# Nanobody mutations against the UPF0235 protein VDG1235_2232

Target, from Verrucomicrobiota (possibly one domain of the protein): MPSSPTSQHILSVKVLPNASRSEIAGWLEDGSLKIRIQSPPQDGKANKALIAFLAKETGVSKNQISIARGETSRQKLIAFERLSSSQWQRLPRP

Starting nanobody, numbered sequentially along the chain, as is the target: DVQLQASGGGSVQAGGSLRLSCVASQNLRNVRDMGWYRQVPGSQRERVALIAGPFSLYAGSVEGRFTISRDNAKNSIYLQMNNLKPEDSAVYYCRANFSTPYWGQGTQVTVSS

In silico complex, binder last:
Amino acid sequence: MPSSPTSQHILSVKVLPNASRSEIAGWLEDGSLKIRIQSPPQDGKANKALIAFLAKETGVSKNQISIARGETSRQKLIAFERLSSSQWQRLPRP
Amino acid sequence: DVQLQASGGGSVQAGGSLRLSCVASQNLRNVRDMGWYRQVPGSQRERVALIAGPFSLYAGSVEGRFTISRDNAKNSIYLQMNNLKPEDSAVYYCRANFSTPYWGQGTQVTVSS
Repeated sequence: MPSSPTSQHILSVKVLPNASRSEIAGWLEDGSLKIRIQSPPQDGKANKALIAFLAKETGVSKNQISIARGETSRQKLIAFERLSSSQWQRLPRP
Repeated sequence: DVQLQASGGGSVQAGGSLRLSCVASQNLRNVRDMGWYRQVPGSQRERVALIAGPFSLYAGSVEGRFTISRDNAKNSIYLQMNNLKPEDSAVYYCRANFSTPYWGQGTQVTVSS
């Protein structure tokens, strides 16, 4: 189904590359999810690793995840398409 | 459960301004995203404006005319709507998305030529 604004989930993330392992590191006060990524700081590699990590954490396929804002920034806005309520709830609560 | 109370709608002539308010029954600091949607009868709700972390996003049709903001001390979000057009007429709903989304009851905006 083509995405619509009401069916799309948006998640602000702060990415910390060069981590020893990929993991969710908590919530920031602005509602962003802090994520450590085991990948070089080169944006293209870290971005692919981030998408793969989020796909695994939520149980969706990678093609359901995109970077809507901040492709070259550690502060990123992530869009999920066709994400079920149970998949959304797999992310830790703030 | 979180309750959202939207207000500030009304009738205004084209070119006018309105400010919508949405008050939450609890703290908004940990919300994943929050924003405003609108619906015209016979259509799906469409996203108008959204806050997620440090980002503010707008539908292209309202960019430059509408401004979303929040006041965490008042558990509120706002939509300042300037240079209103007849096509902005709709019921406007606020939404706060924690782990589960919560919707306000809506407030009618009617813009006459």

Every structure and binding effect described here is a computational prediction, not a measurement.

## 1. N to G at position 97

In CDR3, the binder's N97 lies against the target's helical residue W88 and hydrogen-bonds to it. Is predicted binding tighter or looser with G here?

Much looser, so the starting design remains the current lead. The mutant cannot be placed reliably on the target. Glycine removes the side chain that meets W88 and makes the loop more flexible, and either could be responsible.

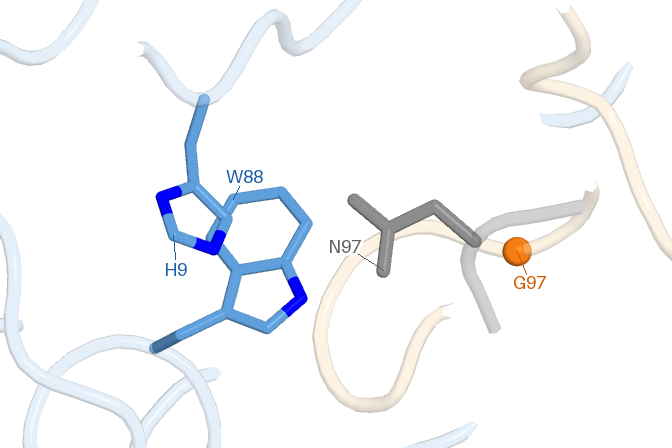
N to G at position 97, overlaid on the lead's pose, with the old side chain gray, the new residue orange and target H9 and W88 blue. In every panel, a dashed line is a polar contact in that particular model; the text follows the consensus of the predictions, so the two can differ.

## 2. L to Y at position 57

The binder's L57, in CDR2, rests on the target's strand residues R69 and L77. Does Y strengthen predicted binding?

No, modelled binding gets weaker, and L57 stays. Y57 keeps R69 but loses L77. Elsewhere, binder Y37 leaves target P5, binder N97 loses its hydrogen bond to target W88, and binder R47 trades a bond to target Q8 for one to the P5 backbone. The longer, rigid ring probably fits less well than leucine.

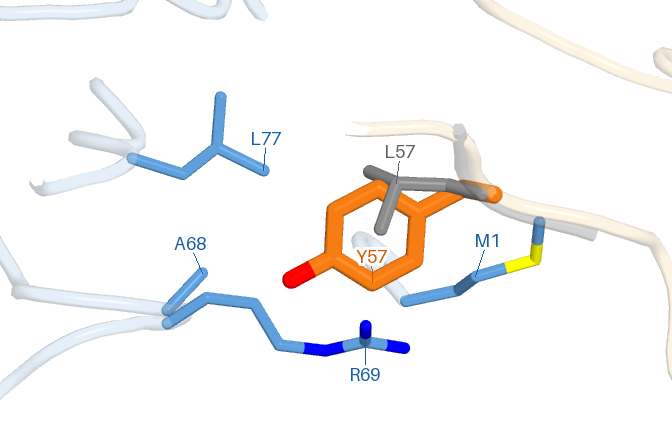
L to Y at position 57, with target M1, A68, R69 and L77.

## 3. N to E at position 97 and F to S at position 98

Both binder residues hydrogen-bond to target W88, F98 through its backbone. Is this pair a predicted gain in affinity?

Yes, predicted affinity improves, and the mutant becomes the current lead. E97 keeps the packing and hydrogen bond with W88 and adds a bond to target H9, while S98 only grazes target W88 and P94. Binder R70 gains a bond to the target's D30 backbone, and binder S99 loses its bond to W88. Glutamate's longer reach may help, but neither mutation is tested alone.

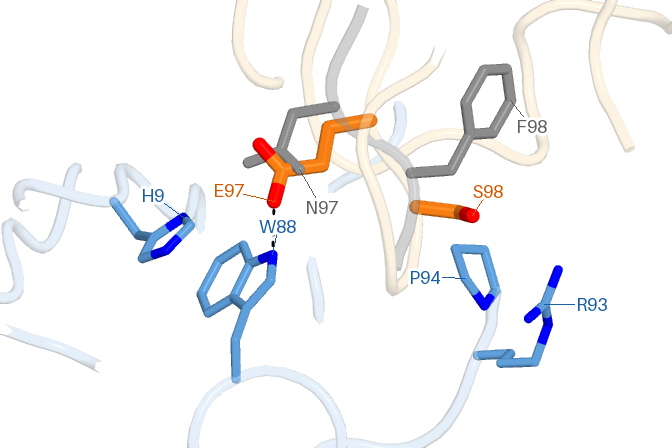
N to E at position 97 and F to S at position 98, with target H9, W88, R93 and P94.

## 4. P to T at position 54

The binder's P54, in CDR2, sits against target Q75. Is T expected to increase affinity?

No, a large decrease is expected, and P54 is kept. No dependable model of the complex emerges. Proline restricts the backbone, so it may hold CDR2 in the shape that presents the neighboring F55 to the target.

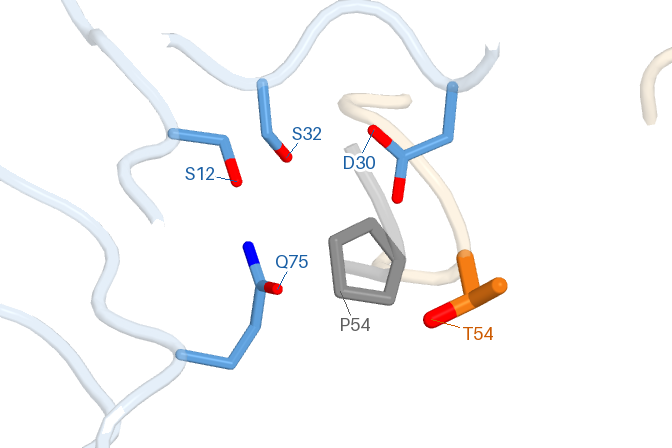
P to T at position 54, overlaid on the lead's pose, with target S12, D30, S32 and Q75.

## 5. F to R at position 55

The binder's F55 nestles among the target's strand residues R69, Q75, K76 and L77. Does R make the binder less effective in the prediction?

Yes, predicted binding is far less effective, and the lead is unchanged. The mutant finds no convincing position on the target. An aromatic ring can lie against leucine and the hydrocarbon stems of long polar side chains, whereas arginine likely brings unwelcome positive charge near R69 and K76.

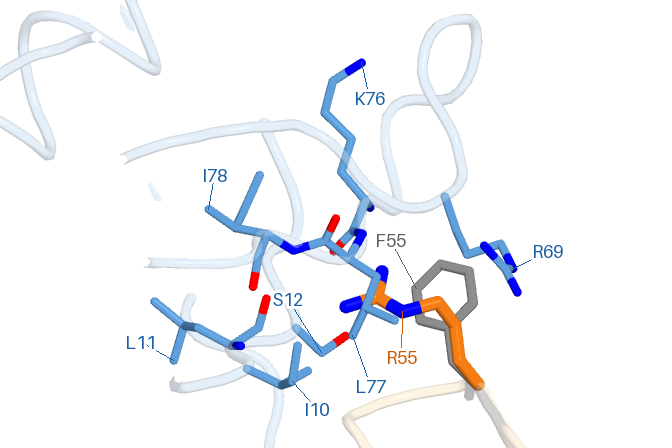
F to R at position 55, overlaid on the lead's pose, with target I10, L11, S12, R69, K76, L77 and I78.

## 6. D to R at position 33

In CDR1, the binder's D33 only brushes target I10. Tighter or looser predicted binding after the change to R?

Far looser, and D33 stays. The binding arrangement becomes too uncertain to describe. Arginine is much larger and reverses the charge, and either may be hard to accommodate beside I10. A residue with little contact is not necessarily free to change.

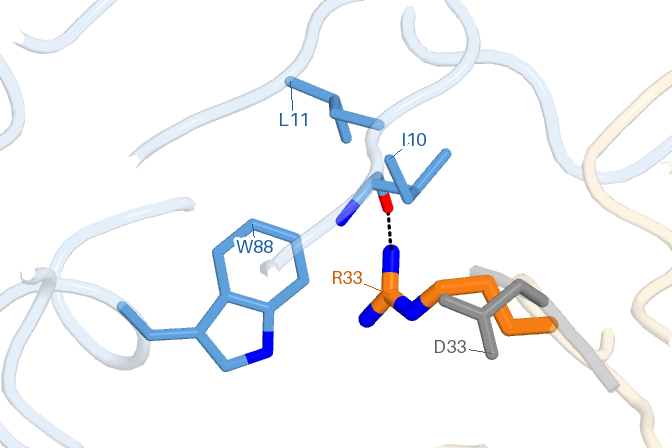
D to R at position 33, with target I10, L11 and W88.

## 7. A to L at position 52 and L to F at position 57

In CDR2, the binder's A52 lies just within reach of target I10, S12 and L77, while its L57 contacts target R69 and L77. Does the pair strengthen modelled binding?

No, predicted binding gets much weaker, and neither mutation is kept. There is no trustworthy complex to inspect. Both add bulk facing the target's strands, so crowding is plausible, though it cannot be assigned to either.

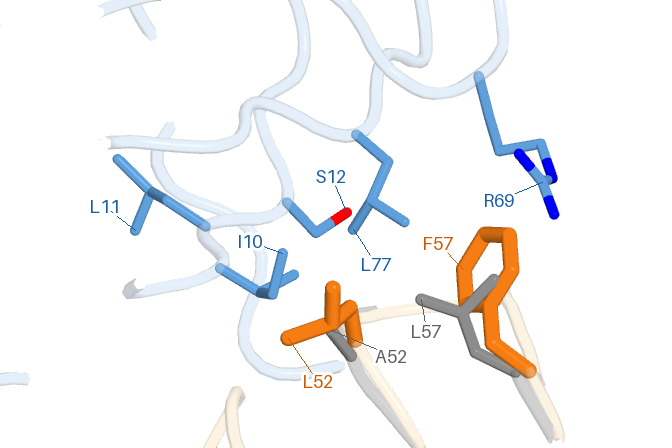
A to L at position 52 and L to F at position 57, overlaid on the lead's pose, with target I10, L11, S12, R69 and L77.

## 8. N to Y at position 30

In the current lead, the binder's CDR1 residue N30 makes only glancing contact with target P94. Is Y a predicted gain-of-affinity mutation?

Yes, computed affinity improves, and this mutant takes over as the current lead. Y30 lies against target W27, L28, E29 and P94, and its backbone hydrogen-bonds to that of E29. The broad ring seems to cover surface that asparagine leaves unused, outweighing lost bonds from binder R32 and R70 to the target's W88 and D30 backbones.

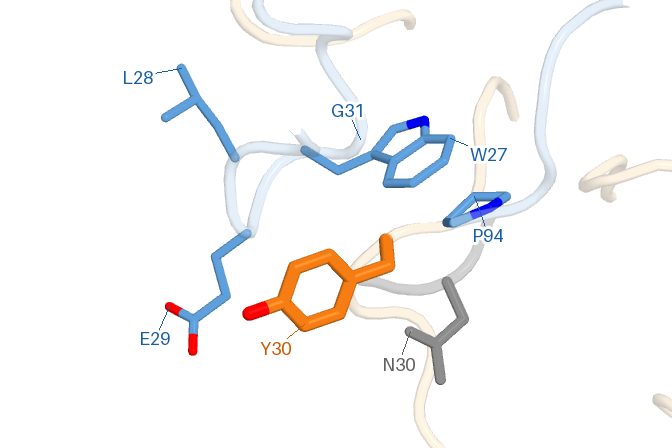
N to Y at position 30, with target W27, L28, E29, G31 and P94.

## 9. Y to I at position 30 and A to V at position 52

The binder's Y30 spans target W27, L28, E29 and P94, and its A52 skims target I10, S12 and L77. Is this pair expected to increase affinity?

No, a large drop is expected, so the lead stands. The mutant has no reliable docked arrangement. Isoleucine lacks tyrosine's flat face and valine may crowd a tight space, but their effects cannot be separated.

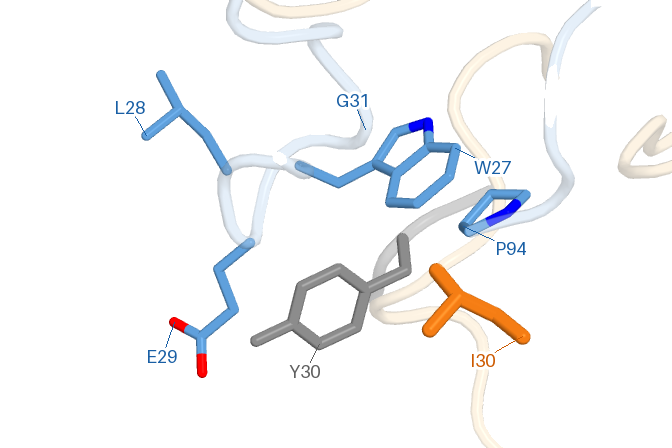
The mutant's Y to I change at position 30, overlaid on the lead's pose, with target W27, L28, E29, G31 and P94.

## 10. F to I at position 55 and L to I at position 57

The binder's F55 and L57 both touch target R69 and L77, and F55 also reaches Q75 and K76. Do isoleucines leave the binder less effective in the model?

Yes, predicted binding is much less effective, and both are discarded. The isoleucines touch the same target residues, so the local contacts do not explain the decline. Farther away, binder Y30 leaves target W27 and L28 and binder R29 leaves target E29, although bonds to target W88 return. Altered CDR2 shape may change how the whole nanobody sits.

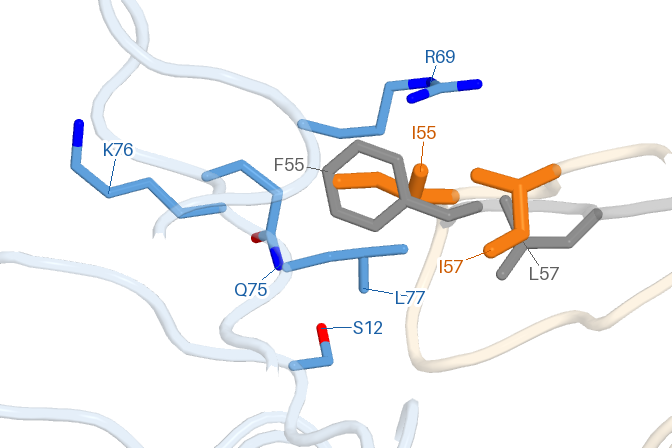
F to I at position 55 and L to I at position 57, with target S12, R69, Q75, K76 and L77.

## 11. Y to G at position 30

The binder's Y30 combines packing against target W27, L28, E29 and P94 with a backbone bond to E29. Is modelled binding tighter or looser with G?

Looser, so Y30 stays. G30 preserves the backbone bond but loses the packing. This suggests that the ring itself contributes and the bond alone cannot replace it.

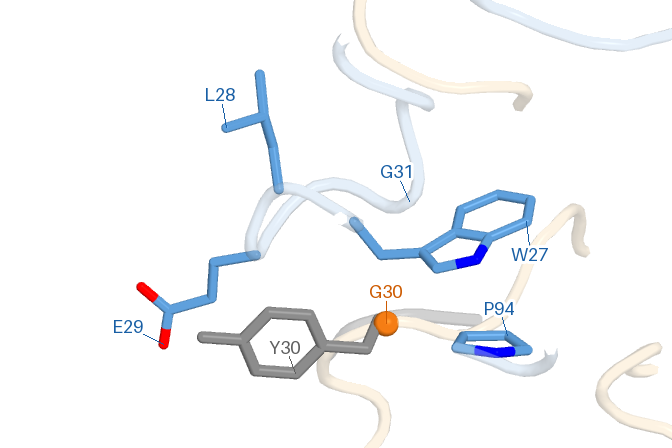
Y to G at position 30, with target W27, L28, E29, G31 and P94.

## 12. E to L at position 97 and S to Q at position 99

In the current lead, binder E97 touches and hydrogen-bonds to target W88, and binder S99 rests against target R93. Does this pair strengthen predicted binding?

Yes, binding is predicted to strengthen, making this the current lead. L97 still lies against W88, without the hydrogen bond, and Q99 keeps R93. Binder S98 gains a backbone bond to W88, and binder F55 reaches target S12. Leucine may suit the tryptophan ring better than a charged group does, though Q99 could share the credit.

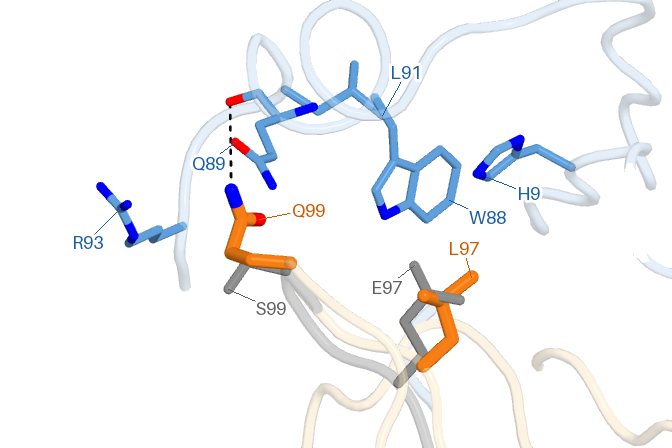
E to L at position 97 and S to Q at position 99, with target H9, W88, Q89, L91 and R93.

## 13. V to G at position 31

The binder's V31, in CDR1, has only faint contact with target D30 and G31. Is G a predicted gain in affinity?

No, it sharply reduces predicted affinity, and V31 is retained. The nanobody settles differently, with its G31 grazing target W27, G31 and P94. Binder R29 and the Y30 backbone lose their hold on target E29, and binder L97 leaves target W88. Valine probably supports the shape of CDR1.

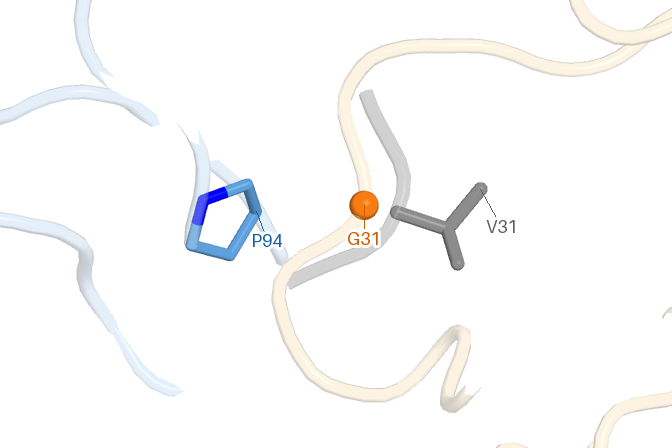
V to G at position 31, with target P94.

## 14. F to L at position 55 and L to H at position 57

The binder's F55 contacts target S12, R69, Q75, K76 and L77, sharing R69 and L77 with binder L57. Is the pair expected to raise affinity?

No, a steep fall is expected, and the lead is unchanged. The prediction yields no credible complex. Losing the ring at 55 or putting a polar ring at 57 could each spoil the hydrophobic fit around L77.

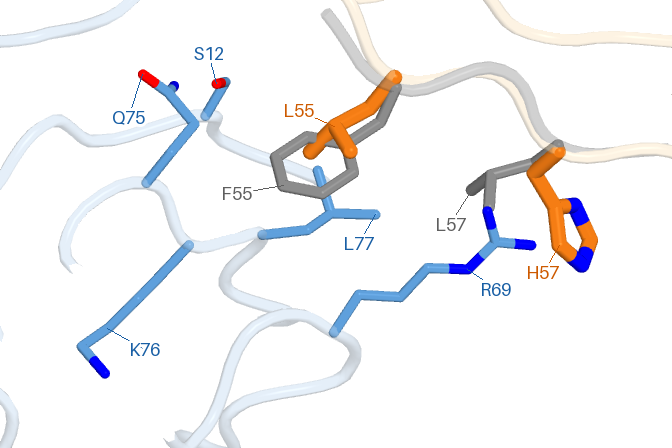
F to L at position 55 and L to H at position 57, overlaid on the lead's pose, with target S12, R69, Q75, K76 and L77.

## 15. S to D at position 56 and S to A at position 98

The binder's S56, in CDR2, is at the fringe of target R69, and its S98 makes a backbone bond to target W88. Do these mutations make predicted binding less effective?

No, it is about equally effective, and the lead keeps both serines. D56 bonds to R69 through its backbone, A98 retains the backbone bond to W88, and binder L57 picks up target I10. Backbone bonds need no particular side chain, which may explain the tolerance.

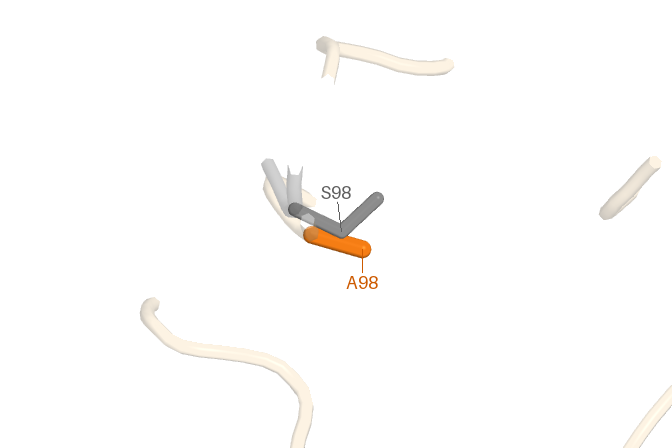
The mutant's S to A change at position 98, with no target residue near enough to be drawn.

## 16. L to I at position 97

The binder's L97 lies against target W88. Tighter or looser predicted binding with its isomer, I?

Much looser, and L97 stays. I97 still touches W88, so the contacts offer no explanation. Unlike N, E and L, isoleucine branches right next to the backbone, which may strain CDR3 or meet the ring at a poorer angle.

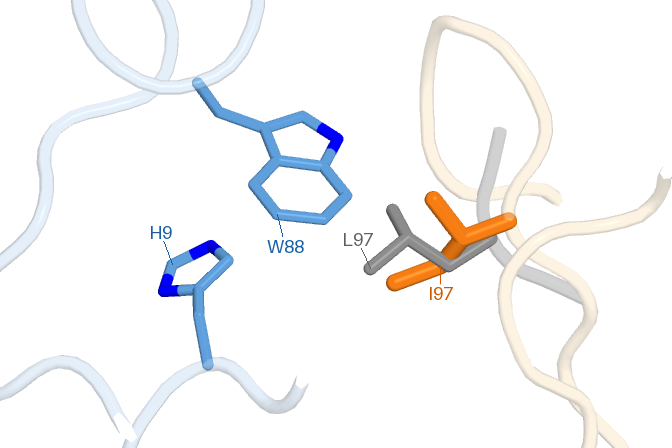
L to I at position 97, with target H9 and W88.

## 17. D to E at position 33

The binder's D33 falls just short of firm contact with target I10. Does E strengthen modelled binding?

Yes, it strengthens predicted binding, and the mutant becomes the current lead. E33 now rests against I10. Binder R47 and L50 also reach target M1, and R47 bonds to the target's Q8 backbone. The extra methylene probably closes a gap while preserving the negative charge, which arginine reverses.

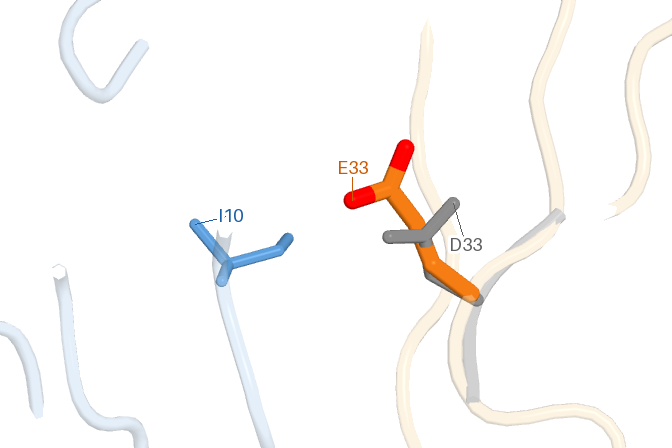
D to E at position 33, with target I10.

## 18. Y to W at position 30 and G to D at position 53

The binder's Y30 covers target W27, L28, E29 and P94, while its CDR2 residue G53 forms a backbone-to-backbone bond with target D30. Is this pair a predicted gain in affinity?

No, predicted affinity falls greatly, and neither is adopted. The mutant's placement is unresolved. Tryptophan may be too large, or aspartate may distort the loop and repel target D30. The pair does not reveal which.

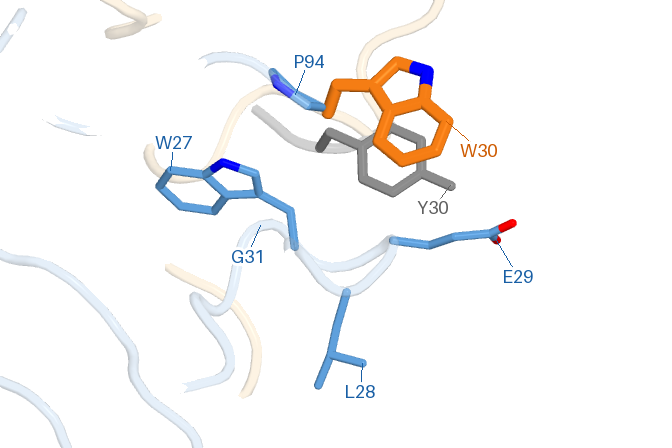
The mutant's Y to W change at position 30, overlaid on the lead's pose, with target W27, L28, E29, G31 and P94.

## The best design and what the target wants

Mutant 17 is the best overall, with a confidently modelled interface and far better predicted binding than the start. It carries N to Y at position 30, D to E at 33, N to L at 97, F to S at 98 and S to Q at 99.

Its sequence: DVQLQASGGGSVQAGGSLRLSCVASQNLRYVREMGWYRQVPGSQRERVALIAGPFSLYAGSVEGRFTISRDNAKNSIYLQMNNLKPEDSAVYYCRALSQTPYWGQGTQVTVSS

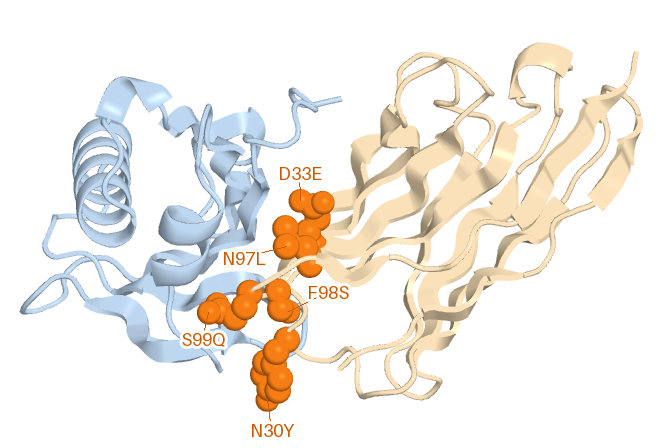
The final complex, with the target pale blue, the binder pale orange and side chains that differ from the start as orange spheres.

In CDR1, the predictions favor tyrosine at 30 to cover target W27, L28, E29 and P94, valine at 31 for apparent loop support, and glutamate at 33 to reach target I10. Binder R32 touches target W27 and W88 and bonds to the W88 and P92 backbones, but no mutant tests it.

In CDR2, they favor keeping proline at 54 beside target Q75, phenylalanine at 55 amid target S12, R69, Q75, K76 and L77, and leucine at 57 against L77. Small residues at 52 and 53 look prudent, although both are changed only in paired mutations.

In CDR3, they favor a side chain at 97 that meets target W88 without branching next to the backbone. The best combination has leucine there and glutamine at 99, against target Q89 and R93. Position 98 binds through its backbone and appears to accept serine or alanine.

The predictions argue against glycine at 30, 31 or 97, arginine at 33 or 55, threonine at 54, tyrosine at 57 and isoleucine at 97. Overall, they favor close packing from well-shaped loops, where even an isomer that touches the same target residue can fit much less well.